Client: The target is the putative type 4B encapsulin shell protein PF1875 from Pyrococcus furiosus: MENNNIMSQVKEIIEAAIKELEDDGFEPDIILAGPIFIRYLPEDVRLKVYEIEELGSDAIIADSKYLGQIKKAAKRISIDPLLQEKEWEKIIEEIPTQE

The starting antibody Fv, with its heavy (HC) and light (LC) chains each numbered sequentially, is: VH: QVQLVQSGAEVKKPGASVKVSCKASGYTSTSYFTNWMRQAPGQGLEWMGWIYSLIRATTYADKFQGRVTFTLDTSISTAYMELSRLRSDDTAVYYCARGPFIINPSDIGKAIWGQGTLVTVSS VL: DVVMTQSPLSLPVTLGQPASISCRSSQSLYDDAYGNALHWYLQKPGQSPQLLIYLASNRASGVPDRFSGSGSGTDFTLKISRVEAEDVGVYYCMQGLEDPKTFGQGTKLEIK

Predicted starting complex, target first:
Amino acid sequence: MENNNIMSQVKEIIEAAIKELEDDGFEPDIILAGPIFIRYLPEDVRLKVYEIEELGSDAIIADSKYLGQIKKAAKRISIDPLLQEKEWEKIIEEIPTQE
Amino acid sequence: QVQLVQSGAEVKKPGASVKVSCKASGYTSTSYFTNWMRQAPGQGLEWMGWIYSLIRATTYADKFQGRVTFTLDTSISTAYMELSRLRSDDTAVYYCARGPFIINPSDIGKAIWGQGTLVTVSS
Amino acid sequence: DVVMTQSPLSLPVTLGQPASISCRSSQSLYDDAYGNALHWYLQKPGQSPQLLIYLASNRASGVPDRFSGSGSGTDFTLKISRVEAEDVGVYYCMQGLEDPKTFGQGTKLEIK
Repeated sequence: MENNNIMSQVKEIIEAAIKELEDDGFEPDIILAGPIFIRYLPEDVRLKVYEIEELGSDAIIADSKYLGQIKKAAKRISIDPLLQEKEWEKIIEEIPTQE
Repeated sequence: QVQLVQSGAEVKKPGASVKVSCKASGYTSTSYFTNWMRQAPGQGLEWMGWIYSLIRATTYADKFQGRVTFTLDTSISTAYMELSRLRSDDTAVYYCARGPFIINPSDIGKAIWGQGTLVTVSS
Repeated sequence: DVVMTQSPLSLPVTLGQPASISCRSSQSLYDDAYGNALHWYLQKPGQSPQLLIYLASNRASGVPDRFSGSGSGTDFTLKISRVEAEDVGVYYCMQGLEDPKTFGQGTKLEIK
């Protein structure tokens, strides 16, 4: 299991969020991201990134002109599902077989 | 123990400007909204807008657009609201408040308001 | 703009009796990430507003448990199980979902 695989999935999630916002008529220009999320952030992201400790494994992709309208001009995303899936797979592999 | 302490009362003539300060103490976060509200004598609360500390983004309610400016001096943990071209109906108590950025719902429970600043506009 | 409507606007209450204040919004305040963005404030005479209830039902720090909030979507209620003299003031609901942030008209609670 490699960070590059997770970073590729994170890139896809970011691009989908940008597209959804653009389809709604917004111009996303920032990512507000927690320190855990930032570890998996692709190097080629073109939005301006700001770290917010309280976001942890989450990020918010937003049009900065409309901050404060959570549902409309911003999308909140998380890498927790990806991390928990990998941890769950590891736990399953370590479960002893019955004898 | 977050506290917001606002500047003292002011008396202004029509056409002047006023700048109200709001100093925070006890903050550890660099990411917060400062909201501004006002309350005319005997009236309800009216939201004027907010400024977001991290990127200094602002939103002004339509009624105040073009007359109000929010600024920050993060070196002294102070927010400012400046309202220009004052009219007699701008007489009100002006409040600053830490507004929740809805990242962590428990931060809403820590919302605190300043003590208010009376601005009186009279000739 | 989201219109917030409170009732009653005037609420005389006998000391020790319950009180209930209603707040209705012109659109749903529900957010699937954060719940209902409806908050209750008390402004005691001569004071700034103080937060009582956030996200419809959570008591702010230091608020006595005789205060409770309920409701969802467009209909919300603040209840005081036994009114005390210190509860006198004006109660406001506020929606925090969308800009402009908007308040109800206020409910003035008085001891009769």

Consultant: All structures and outcomes here are computed predictions, with no experimental check behind them.

Client: The first candidate is HC I103→S in CDR-H3. The isoleucine touches target I52, L55 and I60, and its backbone hydrogen-bonds to target R76. Does predicted binding match, exceed or fall short of the start?

Consultant: It about matches it, so the start remains the incumbent. Serine keeps the target L55 contact and the backbone bond, which suggests that the full hydrophobic side chain is dispensable.

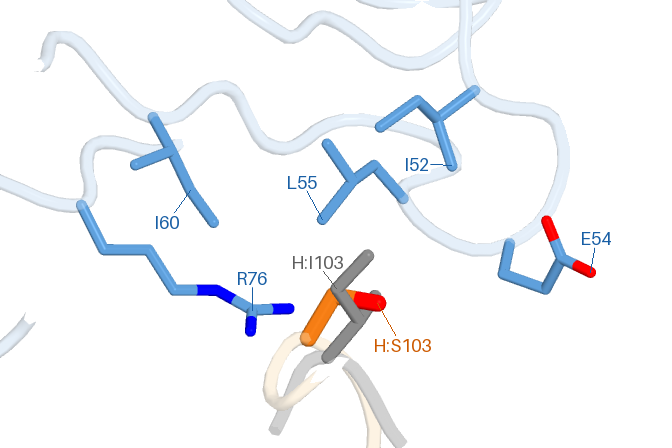
HC I103→S, with the old side chain gray, the new one orange, and target I52, E54, L55, I60 and R76 blue. Here and below, any dashes link polar atoms that lie close in one sampled model; the discussion ignores those that don't recur across predictions.

Client: I'm considering ordering LC D32→Y in CDR-L1, where the aspartate grazes target K71. Is it expected to bind better or worse?

Consultant: Neither, it's about the same, and the incumbent stays. Tyrosine only brushes target K75, so the ring probably buries too little surface to matter.

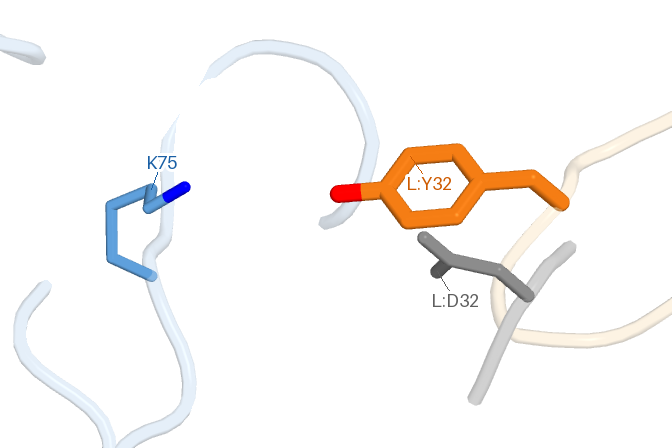
LC D32→Y beside target K75.

Client: LC D31 rests against target K71. With LC D31→N, does the modelled binder become less sticky?

Consultant: No, it's predicted to be about as sticky, and the aspartate stays. Asparagine still meets target K71, so that contact apparently doesn't need a negative charge.

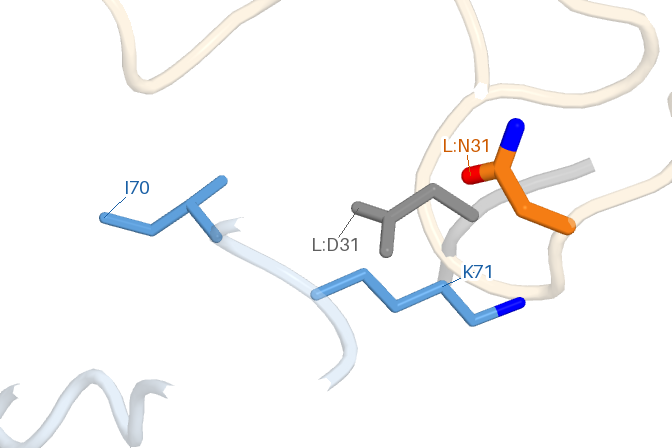
LC D31→N with target I70 and K71.

Client: LC E98 in CDR-L3 forms a salt bridge with target K72. Any predicted binding benefit from LC E98→W?

Consultant: None, it's a predicted liability and is dropped. No reliable pose emerges, so the new contacts are unknown. Losing the charge pair could hurt, as could fitting in a bulky ring.

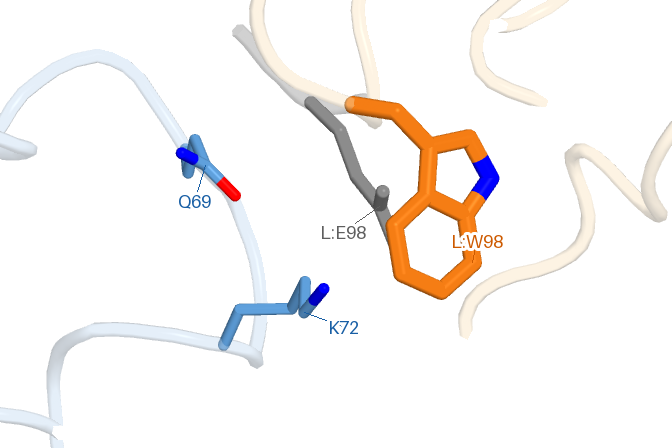
LC E98→W near target Q69 and K72, with the old binder overlaid on the new pose.

Client: Take HC R56→G with LC D99→N. The CDR-H2 arginine has no stable target contact, while the CDR-L3 aspartate lies against target Q69. How does computed binding compare with the incumbent's?

Consultant: It falls short, and neither mutation is kept. The binder can't be placed with confidence. Glycine may loosen its loop, or asparagine may upset the fit at target Q69, but the effects can't be separated.

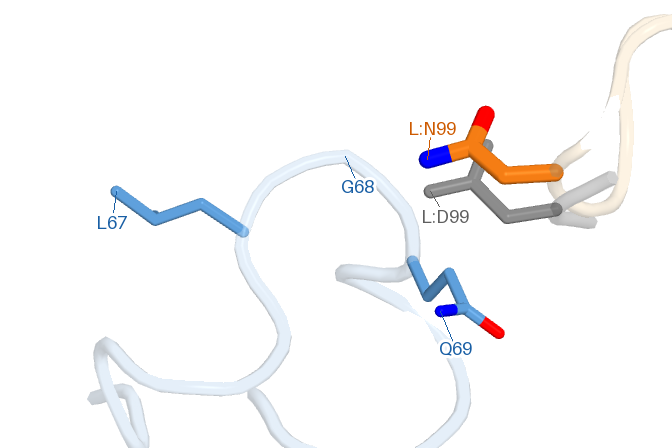
LC D99→N with target L67, G68 and Q69.

Client: Suppose I order LC D99→L alone, replacing that same neighbour of target Q69. Should I expect better or worse binding?

Consultant: Worse; predicted binding drops, so the aspartate stays. The pose is uncertain again. Both replacements remove a carboxylate, hinting that it matters here, though only leucine is tested alone.

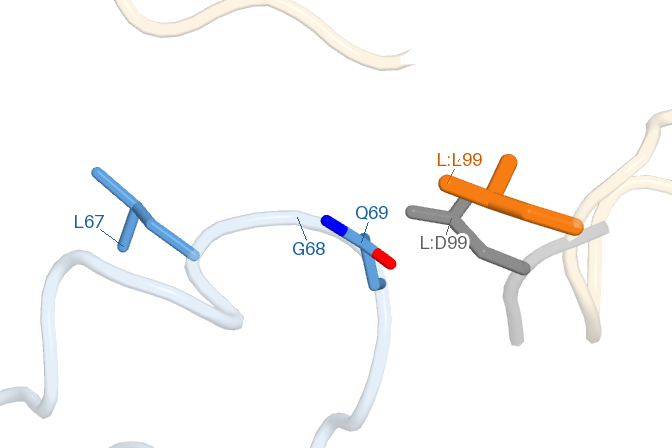
LC D99→L with target L67, G68 and Q69.

Client: In CDR-H3, HC G99 makes no lasting target contact and HC F101 touches target L32. Does HC G99→S with HC F101→R make the modelled binder less sticky?

Consultant: Yes, it's predicted to be less sticky, and the pair is set aside. There's no dependable pose to inspect. Arginine plausibly suits a leucine neighbour poorly, but replacing glycine could also distort the loop.

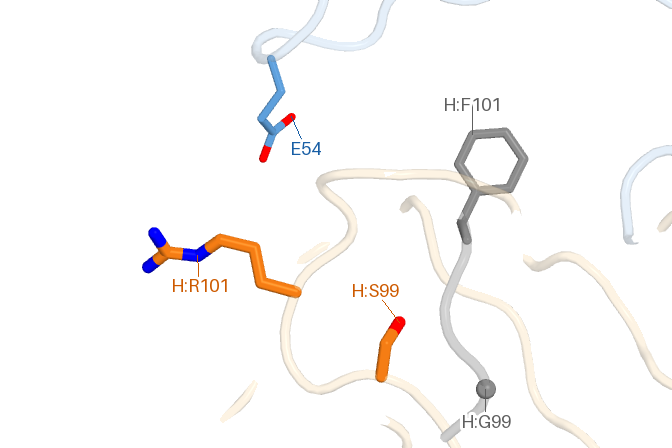
HC F101→R and HC G99→S with target E54, the old binder overlaid on the new pose.

Client: Any computed benefit from HC F101→M with HC I103→M? The phenylalanine meets target L32, and the isoleucine meets target I52, L55 and I60, with its backbone bonded to R76.

Consultant: None; the pair is probably a liability, and the incumbent stands. The contacts can't be read reliably. Methionines are hydrophobic but flexible, so they may define the loop's surface less well than a ring and a branched side chain.

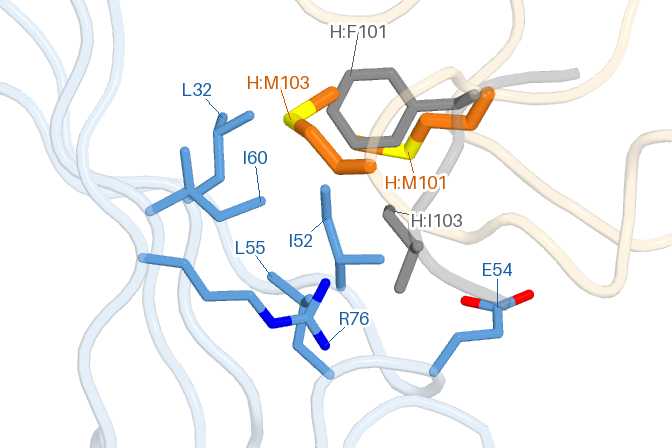
HC I103→M and HC F101→M among target L32, I52, E54, L55, I60 and R76.

Client: Now HC W50→Y with HC I103→K. The CDR-H2 tryptophan covers target L67 and G68, and the isoleucine has the contacts just described. Is predicted binding retained, raised or lowered?

Consultant: Lowered, so neither is adopted. With no trustworthy pose, I can only suggest that lysine's charge is unwelcome among the target's hydrophobic residues. The tyrosine could also contribute.

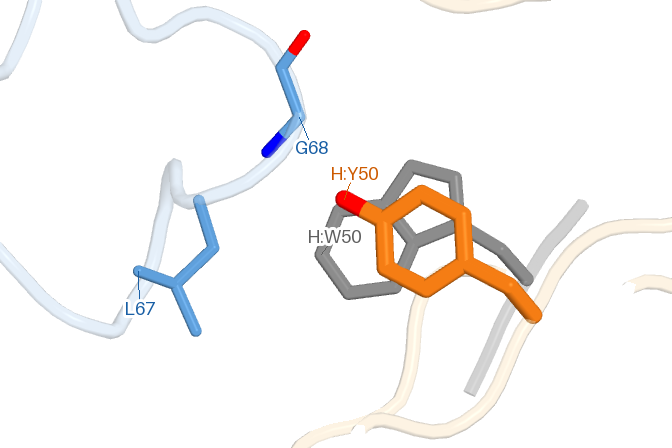
HC W50→Y beside target L67 and G68.

Client: I'm weighing an order for LC A33→E in CDR-L1, where alanine has no consistent target contact. Is binding predicted to be better or worse?

Consultant: Better; predicted binding improves, and this becomes the incumbent. Glutamate reaches target K71 and lies against it. Its added length and negative charge likely suit the lysine, although no salt bridge between them is evident.

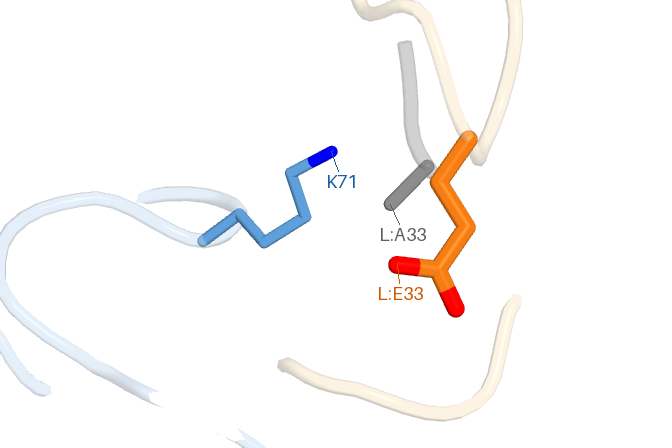
LC A33→E near target K71, with the old binder overlaid on the new pose.

Client: In this incumbent, LC D31 touches target I70 and K71, and LC Y34 skims target I70. With LC D31→N and LC Y34→F, is the binder expected to lose stickiness?

Consultant: No, it's modelled as about equally sticky, and the pair isn't carried forward. Asparagine keeps target K71, while phenylalanine just grazes target R76. Neither the charge nor the hydroxyl seems essential.

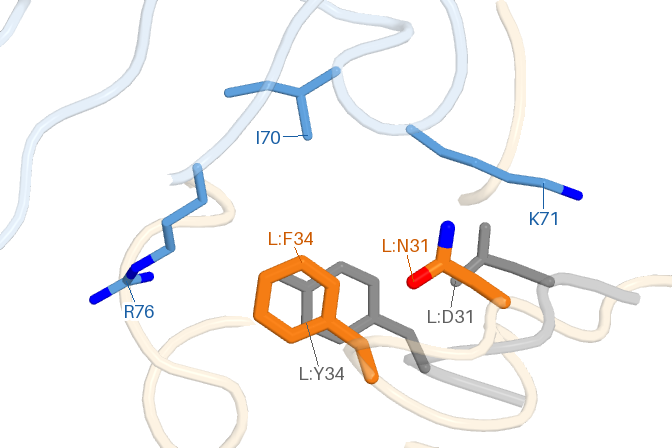
LC D31→N and LC Y34→F with target I70, K71 and R76.

Client: LC D32 now forms a salt bridge with target K71. Any predicted benefit from LC D32→E?

Consultant: No benefit and no harm are predicted, so the aspartate stays. The longer glutamate has no settled target contact. That bridge appears expendable, perhaps because other acidic residues remain nearby.

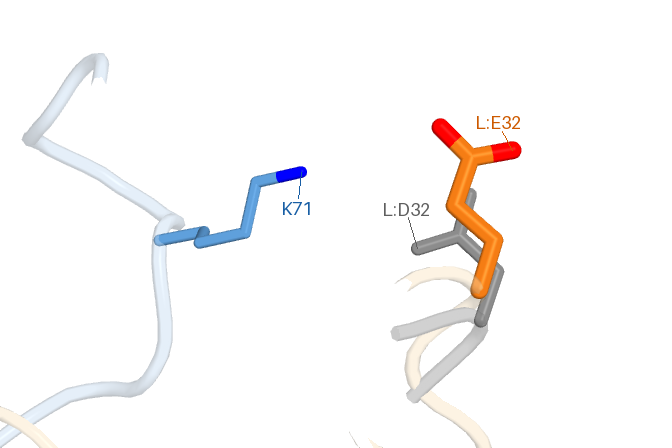
LC D32→E beside target K71.

Client: Consider HC N104→G with LC D31→N. The CDR-H3 asparagine has no persistent target contact, and the aspartate touches target I70 and K71. Does computed binding match, beat or trail the incumbent's?

Consultant: It probably trails, so both are left out. The pose shifts: glycine brushes target I70, the new asparagine keeps target K71, and LC D99 leaves target Q69. HC S106 gains hydrogen bonds to the backbone of target L67 and G68, apparently without compensating. Since LC D31→N is tolerated in earlier candidates, added loop flexibility from glycine is a suspect, though it isn't tested alone.

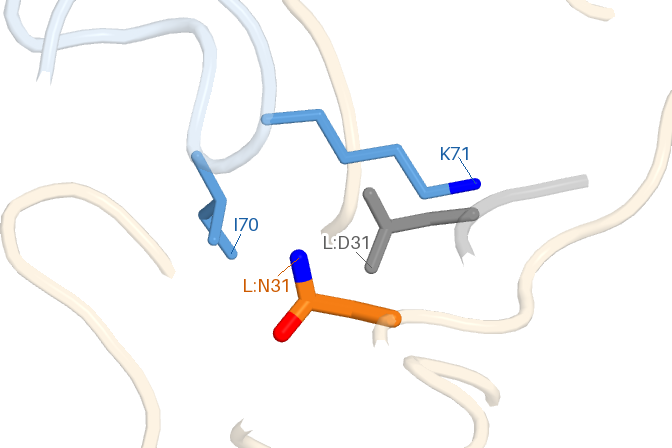
LC D31→N with target I70 and K71.

Client: What if I order HC I108→F with HC A111→V? Neither original CDR-H3 residue holds a contact with the target. Is expected binding better or worse?

Consultant: Far better; predicted binding improves greatly, and both join LC A33→E in the incumbent. Phenylalanine settles against target I70, as does LC L97, while HC I103 moves from target I60 to E54 and L55. Valine makes no regular target contact. Better burial of target I70 could explain the gain, as could valine reshaping the loop, so the credit belongs to the pair.

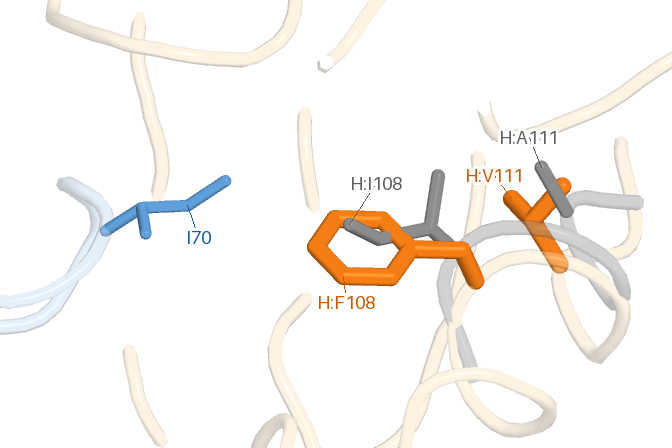
HC I108→F and HC A111→V with target I70.

Client: HC F108→V removes that ring from target I70. Does the modelled binder become less sticky?

Consultant: No, predicted stickiness is about equal, and the incumbent keeps phenylalanine. Valine loses the target I70 contact, while LC E33 gains a salt bridge to target K71 and HC Y52 meets target L32. The ring therefore seems unnecessary for keeping the gain. Those contacts may compensate, or HC V111 may matter indirectly.

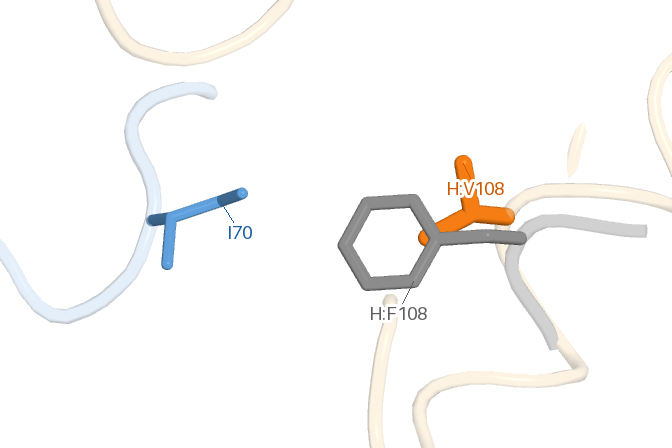
HC F108→V beside target I70.

Client: Any predicted binding benefit from HC W50→N, replacing the tryptophan that lies over target L67 and G68?

Consultant: Yes, a slight predicted benefit, making this the incumbent. Asparagine has no stable target contact, HC F101 loses target I52, and LC D31 and D32 lose salt bridges to target K71. These contacts don't explain the improvement, but the tryptophan looks dispensable in this background.

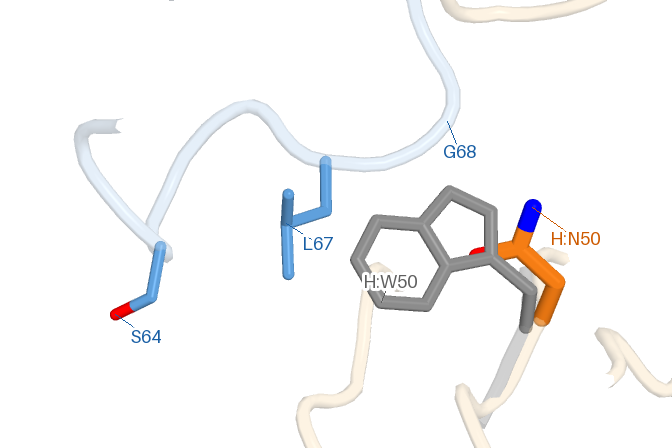
HC W50→N with target S64, L67 and G68.

Client: Which design comes out best overall?

Consultant: The one carrying LC A33→E, HC I108→F, HC A111→V and HC W50→N. It's predicted to bind far better than the start, with moderate confidence in its interface: VH: QVQLVQSGAEVKKPGASVKVSCKASGYTSTSYFTNWMRQAPGQGLEWMGNIYSLIRATTYADKFQGRVTFTLDTSISTAYMELSRLRSDDTAVYYCARGPFIINPSDFGKVIWGQGTLVTVSS VL: DVVMTQSPLSLPVTLGQPASISCRSSQSLYDDEYGNALHWYLQKPGQSPQLLIYLASNRASGVPDRFSGSGSGTDFTLKISRVEAEDVGVYYCMQGLEDPKTFGQGTKLEIK

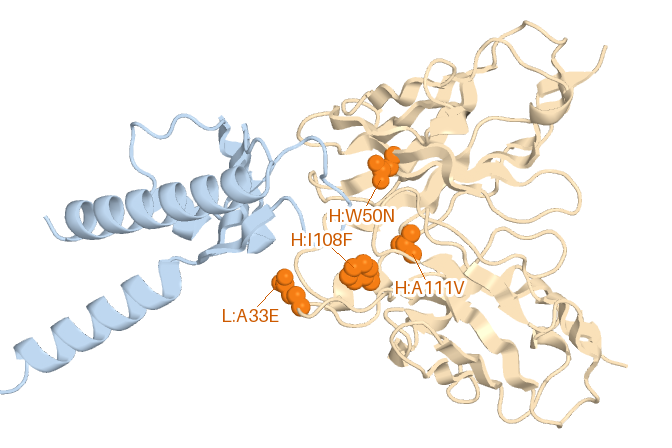
The whole final complex, with the target pale blue, the binder pale orange and side chains that differ from the start as orange spheres.

Client: So what does this target want from a binder?

Consultant: The predictions favor hydrophobic and aromatic side chains over its strands and the neighbouring loop. HC F101 meets target L32, I60 and L67, while HC F33, Y52, L54 and I55 together cover target Y50, I52 and L67. HC F108, LC Y34 and LC L97 gather around target I70, although valine also serves at HC 108. Both versions carry valine at HC 111, and a small polar asparagine at HC 50 is slightly favored over tryptophan.

Hydrogen bonds involving backbone complete the fit: HC I103 to target R76, LC L97 to target I70, LC D99 to target Q69 and LC K101 to target G68. At HC 103, serine preserves that bond and is tolerated.

On the light chain, the predictions favor glutamate at LC 33 and keeping LC E98 and D99. Individual salt bridges are a weaker guide, since none to target K71 or K72 persists in the final model. They disfavor tryptophan at LC 98 and leucine at LC 99. They also caution against replacing HC F101, or putting lysine at HC 103 or glycine at HC 104, though that evidence comes only from paired mutations.